Scientist: The target is a PqqD family protein from Gammaproteobacteria: MNHLQSIIGRATQVCYTQIAHDEIVILNPIDENFYHLNESAVDLWLSLETPKTVLELAQVLAKKYAGHAKLYQQDVIDWIDDTKQKGILITMENVNATTHA

The starting nanobody, numbered sequentially along its chain, is: QVQLQESGGGLVQPGGSLRLSCTASESIFRFNLMGWYRQISGKERELVARISIKSDLTDYSDSVKGRFTITRDNTKNTVYLQMNSLKRGDTAVYYCNAFPPVTSNGRSIWGQGTQVTVSS

Here is the predicted structure of the unmutated complex.
């Protein structure tokens, strides 16, 4: 279960290619699958060049697509859960508990 | 492919009212958010109002809060924008937008726009 303060990162084994401004293809070499991301999923993926909290990811969408982050929170949670099942995102261990870094 | 059809724009005097409609060619339940943006001449497109299809949570820009109301009719796959107390600064092309779930890996959909002109 992802909480608003859970820290999300890219899995270290994956690589990706941006094939258009709003389209990315990700390879997960463990399951040997390609995953396509479009539009808002690309925005979230690119922002995860550095780890971010769930709340920060909702704020990425709110900044680009307008509205309050609250409108995006559940959609982001759902996307994280789905994308973690694909093995291309991870929830970081919260050893240092730093959402402020 | 889903299409959005706007209607209800036109010319009104300051203080007047208009009601915009946006009808989707398919069920609106395939989207997370629907709403309205506007482009005032010489400015960037800006959010006016949005409604969450799942939760009915709404969001309004500060410039329209208290004057505009977004609602929906699920049986008609239609979202409405009731615009009251219109001001000259509300003159713009108004665009309907539908934002799919991020998990659907879909793209947002825009209507063609409808002109609202507030002039005496």
């Amino acid at each position: 279960m992802n909480h608003l303060q859970s820290i999300i990162g890219r899995a270290t084994q994956v690589c990706y290619t941006q094939i258009a401004h709003d389209e990315i293809v990700i390879l997960n070499p463990i399951d040997e699958n390609f995953y396509h991301l479009n539009e808002s999923a690309v925005d979230l993926w690119l922002s995860l060049e550095t780890p971010k909290t769930v709340l920060e990811l909702a704020q990425v969408l709110a900044k680009k697509y307008a509205g309050h982050a609250k409108l995006y929170q559940q959609d982001v949670i759902d996307w994280i859960d789905d994308t973690k099942q694909k093995g291309i995102l991870i929830t970081m261990e919260n050893v240092n508990a730093t959402t402020h870094a | 492919q889903v299409q959005l059809q706007e209607s209800g724009g036109g010319l009104v005097q300051p203080g007047g009212s208009l009601r915009l409609s946006c009808t989707a060619s398919e069920s609106i339940f395939r989207f997370n958010l629907m709403g309205w943006y506007r482009q005032i001449s010489g400015k960037e497109r800006e959010l006016v109002a949005r409604i969450s299809i799942k939760s009915d949570l709404t969001d309004y820009s500060d410039s329209v809060k208290g004057r505009f109301t977004i609602t929906r009719d699920n049986t008609k796959n239609t979202v409405y924008l009731q615009m009251n107390s219109l001001k000259r600064g509300d003159t713009a092309v108004y665009y309907c937008n539908a934002f799919p779930p991020v998990t659907s890996n879909g793209r947002s959909i825009w209507g063609q726009g409808t002109q609202v002109t507030v002039s005496s």

Colleague: All structures and binding effects here are computed predictions, not experimental findings.

Scientist: What happens with R50G and D59N in the nanobody's CDR2, plus S108G in CDR3?

Colleague: Predicted binding is sharply reduced, and the model finds no reliable placement. R50 originally hydrogen-bonds to the target's Y72 and Y65 backbone, D59 to its H68, and S108 to its E39. Glycine cannot replace those side-chain bonds, though no single mutation can be blamed.

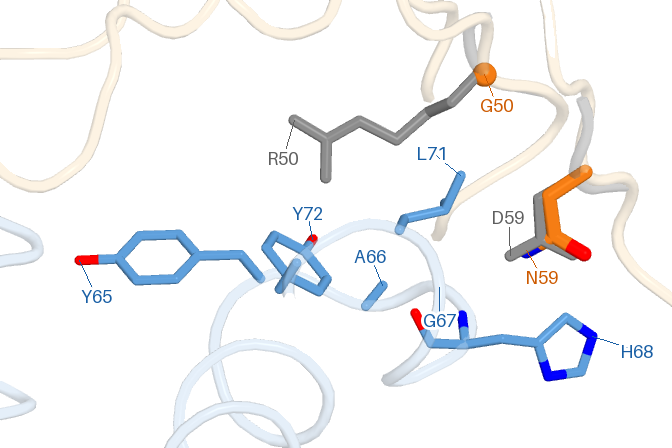
D59N and R50G overlaid on the earlier pose near target Y65, H68 and Y72, with old side chains gray, new ones orange and target residues blue. These views use one predicted model apiece and draw its polar contacts as dashes; the text counts only contacts that most of the models share.

Scientist: And L33F in CDR1, with P101R and N105W in CDR3?

Colleague: Again predicted binding is greatly reduced, with no trustworthy pose. L33 rests against target L71 and Y72, P101 grazes D75, and N105 hydrogen-bonds to the target backbone at H36 and N38. Larger side chains may not fit.

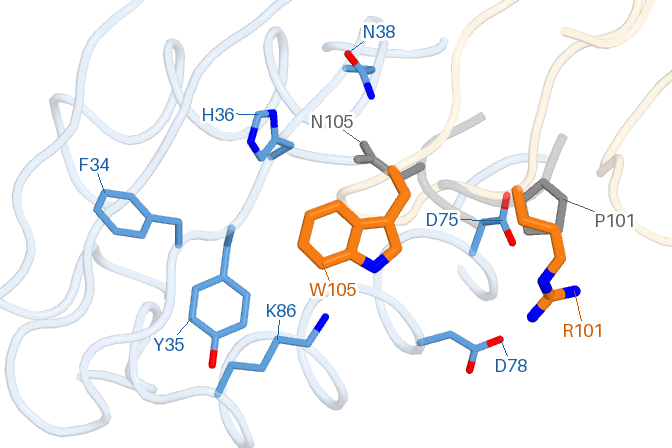
N105W and P101R near target H36, N38 and D75.

Scientist: How about T103N and R107N, both in CDR3?

Colleague: Predicted binding is improved, making this the best design so far. Residue 103 keeps target W79 but leaves D78. Residue 107 still touches E39 but gives up its salt bridge to D22 and hydrogen bond to N38. The nanobody's N105 also loses contacts, while its F99 gains target S40. These mostly lost contacts don't explain the gain.

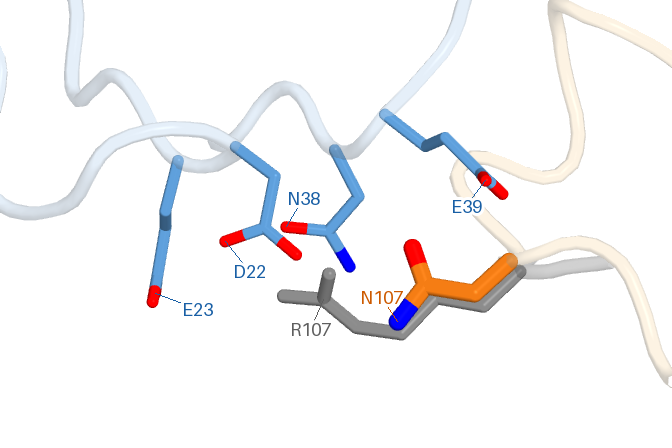
R107N beside target D22, N38 and E39.

Scientist: Building on that, what about D59Y with F99E in CDR3?

Colleague: That mutant has reduced predicted binding. Y59 adds contact with target G67 but loses the hydrogen bond to H68's backbone. F99 nestles against target S40, Y65 and Y72, whereas glutamate only brushes Y65. A charged group probably suits this aromatic patch poorly.

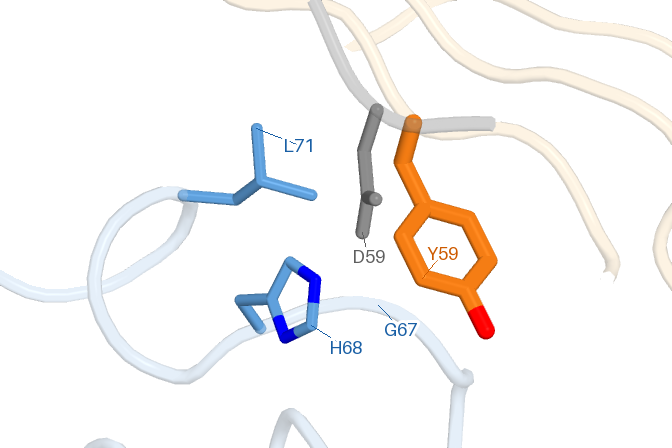
D59Y beside target G67, H68 and L71.

Scientist: Suppose CDR3 takes N105H and N107G instead.

Colleague: Predicted binding is reduced. H105 gains a hydrogen bond to target N38, and the nanobody's K54 forms salt bridges to D75 and D78. But G107 scarcely reaches E39, framework L47 leaves target A66, and F99 and V102 leave S40. The lost packing may outweigh the new polar contacts.

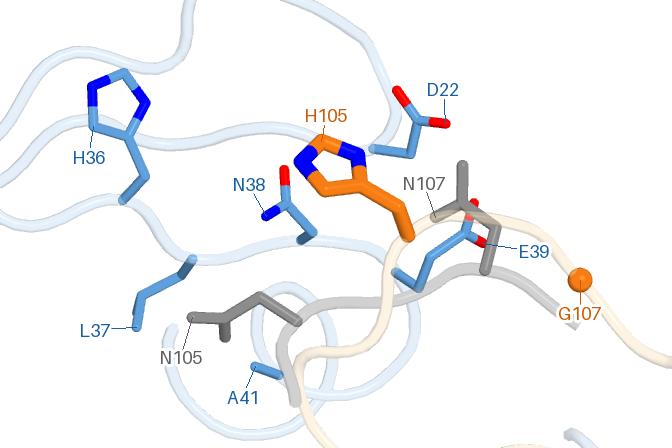
N107G and N105H near target N38 and E39.

Scientist: What does D59K do alone?

Colleague: It reduces predicted binding severely, leaving the placement uncertain. Aspartate hydrogen-bonds to the target's H68 backbone and lies against H68 and L71. Lysine is longer, oppositely charged and unable to accept that bond, any of which could matter.

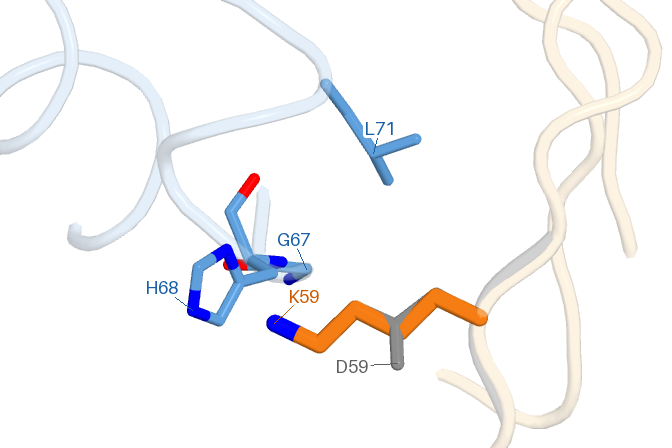
D59K overlaid on the earlier pose near target G67, H68 and L71.

Scientist: And V102W, N103H and G106R, all in CDR3?

Colleague: Predicted binding is much reduced, with no dependable complex. V102 sits among target S40, A41, D75 and W79, N103 touches W79, and G106 has no stable partner. Tryptophan plausibly overfills valine's niche, though the other mutations could contribute.

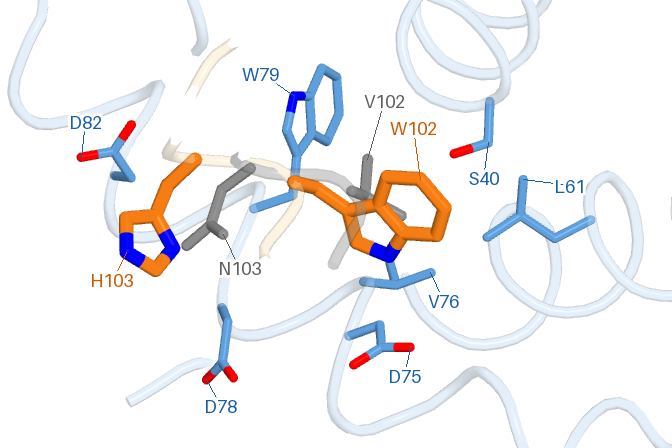
V102W and N103H near target S40, D75, W79 and D82.

Scientist: What comes of L33T with D59F?

Colleague: Reduced predicted binding. The shorter, polar T33 loses leucine's contacts with target L71 and Y72. F59 touches G67 and H68, but without the backbone hydrogen bond or the L71 contact. The nanobody's R50 also loses its bond to Y72, so this whole patch seems to loosen.

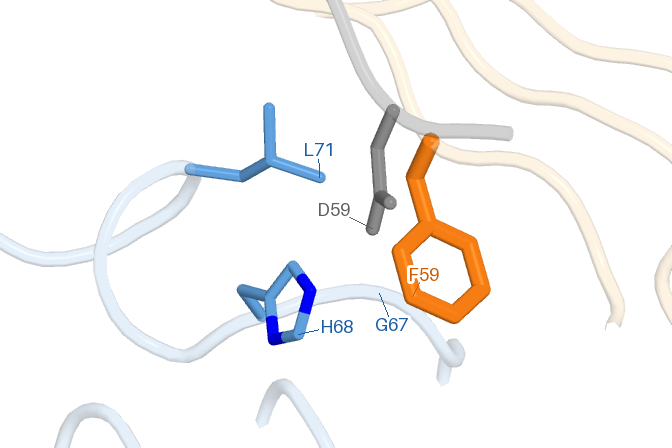
D59F near target G67, H68 and L71.

Scientist: How does G106T fare by itself?

Colleague: It improves predicted binding and joins the best design so far. Glycine has no lasting contact, while T106 hydrogen-bonds through its backbone to target N38. Since the bond doesn't use the side chain, threonine may help by restricting the loop's flexibility.

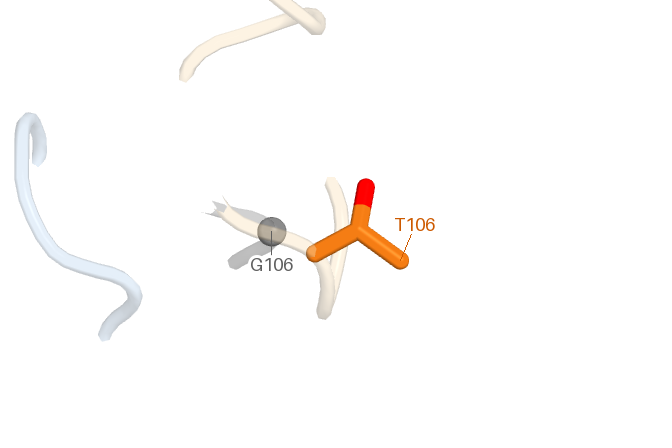
G106T, with no target residue close enough to be drawn.

Scientist: With T106 in place, what about L33P and S108H?

Colleague: Predicted binding is strongly reduced, and the pose is unresolved. Beforehand, L33 contacts target Y72 and S108 only skims E39. Proline removes leucine's reach and could distort CDR1, but histidine's share is unknown.

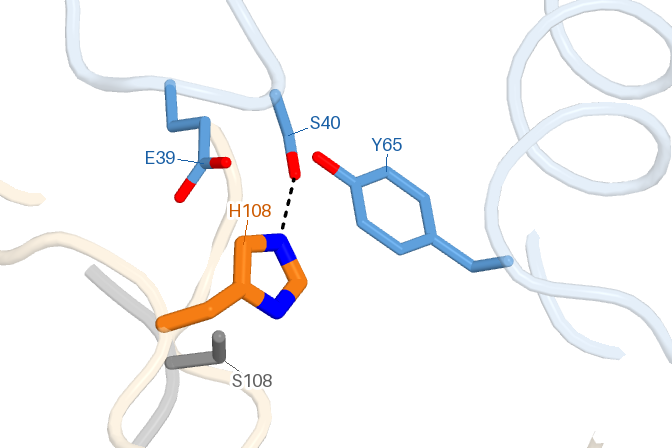
S108H near target E39, S40 and Y65.

Scientist: And S108M alone?

Colleague: Predicted binding is essentially unchanged, so serine stays. Methionine reaches target Y65, where serine just grazes E39. There is apparently room for a long side chain, but that hydrophobic contact brings no clear benefit.

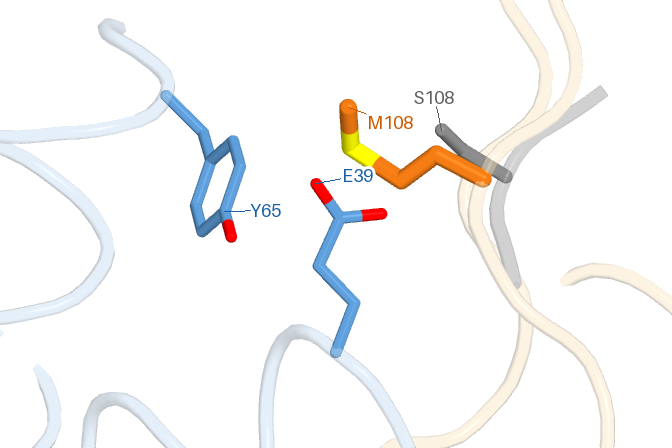
S108M near target E39 and Y65.

Scientist: What if L57H in CDR2 accompanies S108G?

Colleague: There is a large reduction in predicted binding. Residue 57 trades target L71 for K70, and G108 makes a backbone hydrogen bond to E39. Losing the contact between leucines may hurt, but these modest shifts don't explain so large a drop.

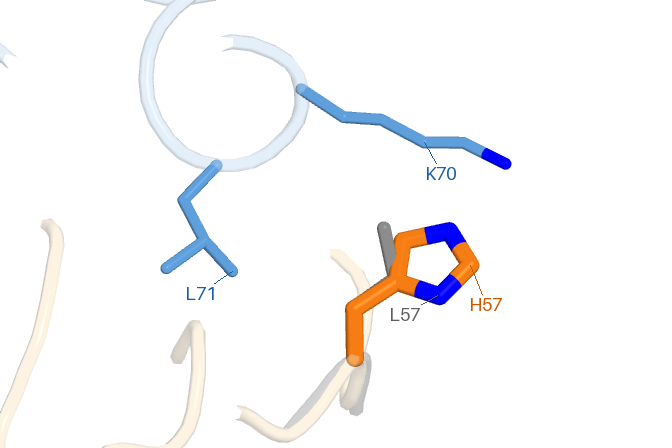
L57H beside target K70 and L71.

Scientist: How about N32K in CDR1 with V102T?

Colleague: Predicted binding comes out reduced. K32 swaps asparagine's hydrogen bond to target D75 for simple contact and a salt bridge to D78. T102 adds hydrogen bonds to S40 and D75 but loses the backbone bond to N38. Polar groups pay to shed water, which may offset their new bonds.

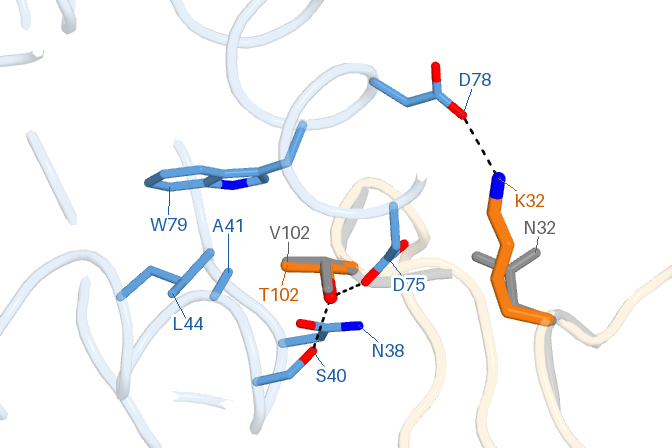
V102T and N32K near target S40, D75, D78 and W79.

Scientist: And N32Y, F99W and S108D together?

Colleague: They reduce predicted binding heavily, and no convincing arrangement emerges. The larger rings could disrupt N32's bond to target D75 and F99's fit against Y65 and Y72. Aspartate at 108 might also repel target E39.

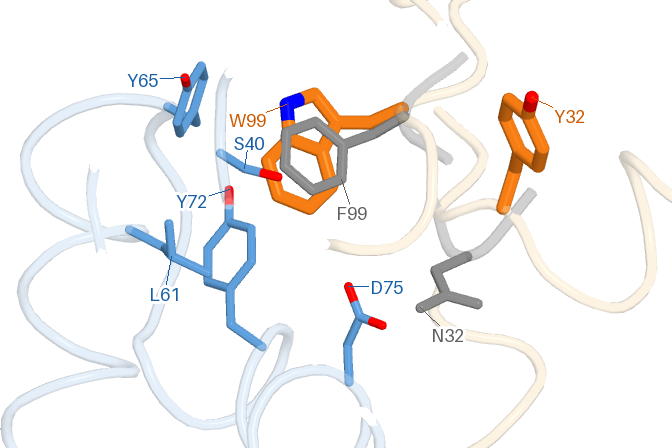
F99W and N32Y near target Y65, Y72 and D75.

Scientist: What about N103L, S104A and N107Y in CDR3?

Colleague: Predicted binding is markedly reduced. In the best design so far, N103 hydrogen-bonds to target D82 and S104 to N38, and both replacements lose those bonds. Y107 touches D22, N38 and E39, exchanging a bond to E39's backbone for one to N38. Despite gains elsewhere, the nanobody's P101, V102 and T106 lose their backbone bonds to N38, suggesting a disturbed loop.

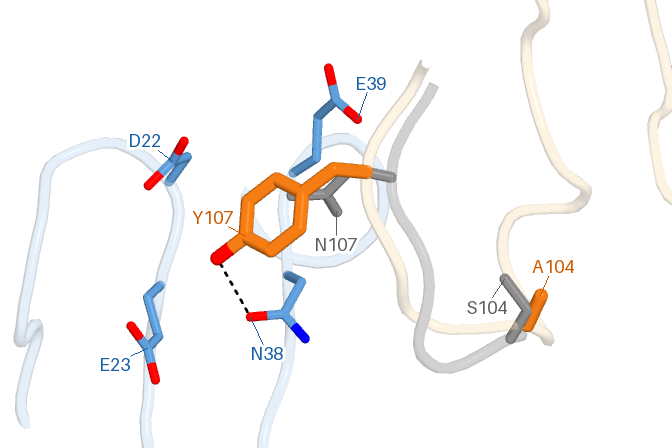
N107Y and S104A near target D22, N38 and E39.

Scientist: What do R50K and L57M do alongside S108R?

Colleague: They improve predicted binding, and all carry into the best design so far. K50 retains the hydrogen bonds to target Y72 and the Y65 backbone, adds one to A66's backbone and touches L71. M57 keeps L71 and adds K70. R108 reaches Y65, as methionine did, but also forms a salt bridge and backbone hydrogen bond with E39. Each looks useful, though none is tested alone.

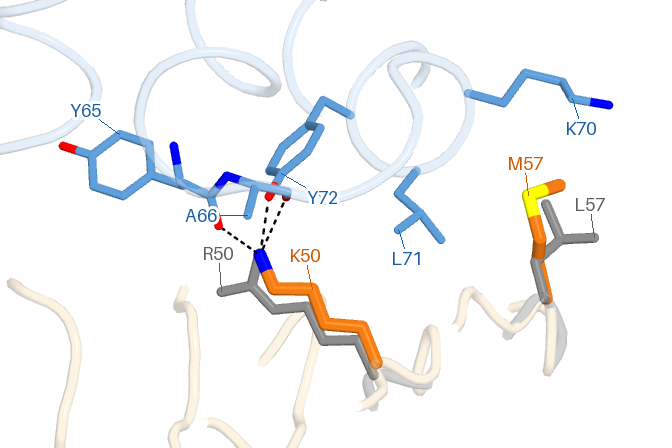
R50K and L57M near target Y65, A66, K70, L71 and Y72.

Scientist: From there, what about D59E, F99L and N103D?

Colleague: Predicted binding is reduced substantially. E59 touches target G67, H68 and L71 but loses the bond to H68's backbone, perhaps through its extra length. L99 keeps Y65 but loses S40 and Y72. D103 stays against W79, but a likely repulsion replaces the hydrogen bond to D82.

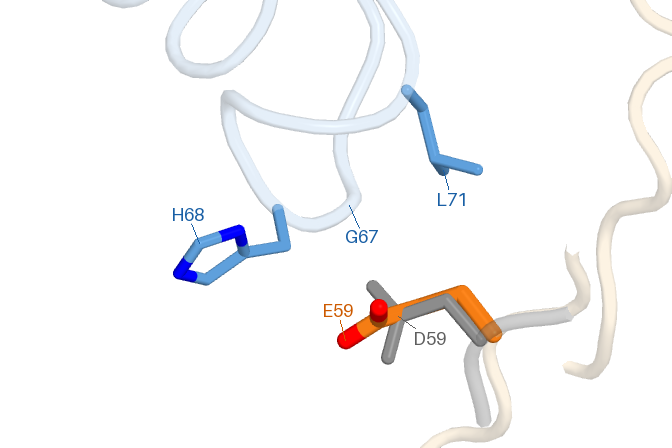
D59E beside target G67, H68 and L71.

Scientist: Which design is best overall?

Colleague: The one carrying R50K, L57M, T103N, G106T, R107N and S108R. Its predicted binding is greatly improved over the start, with a confidently modelled interface: QVQLQESGGGLVQPGGSLRLSCTASESIFRFNLMGWYRQISGKERELVAKISIKSDMTDYSDSVKGRFTITRDNTKNTVYLQMNSLKRGDTAVYYCNAFPPVNSNTNRIWGQGTQVTVSS

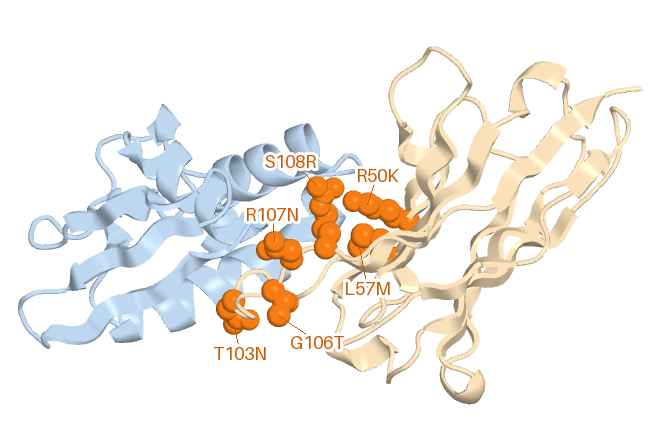
The final complex, with the target pale blue, the nanobody pale orange and side chains that differ from the start as orange spheres.

Scientist: So what does this target want from a binder?

Colleague: Around target Y65, L71 and Y72, the predictions favor hydrophobic side chains: the nanobody's L33, M57 and aromatic F99, with framework L47 against A66. The target backbone from Y65 to H68 takes hydrogen bonds from Y37, K50 and D59. Every mutant replacing D59 fares worse, though only lysine is tested alone.

In CDR3, they favor compact V102 between target S40, A41 and W79, threonine at 106, and long, positive R108 beside E39. Neutral asparagines at 32, 103 and 107 hydrogen-bond to target D75, D82 and D22, so an acidic partner need not call for a positive charge.

They disfavor lysine at 59 and, less certainly because the mutations come in groups, bulky rings at 32 or 102, replacing L33 or F99, and acidic side chains facing target E39 or D82. Extra contacts alone do not ensure better predicted binding.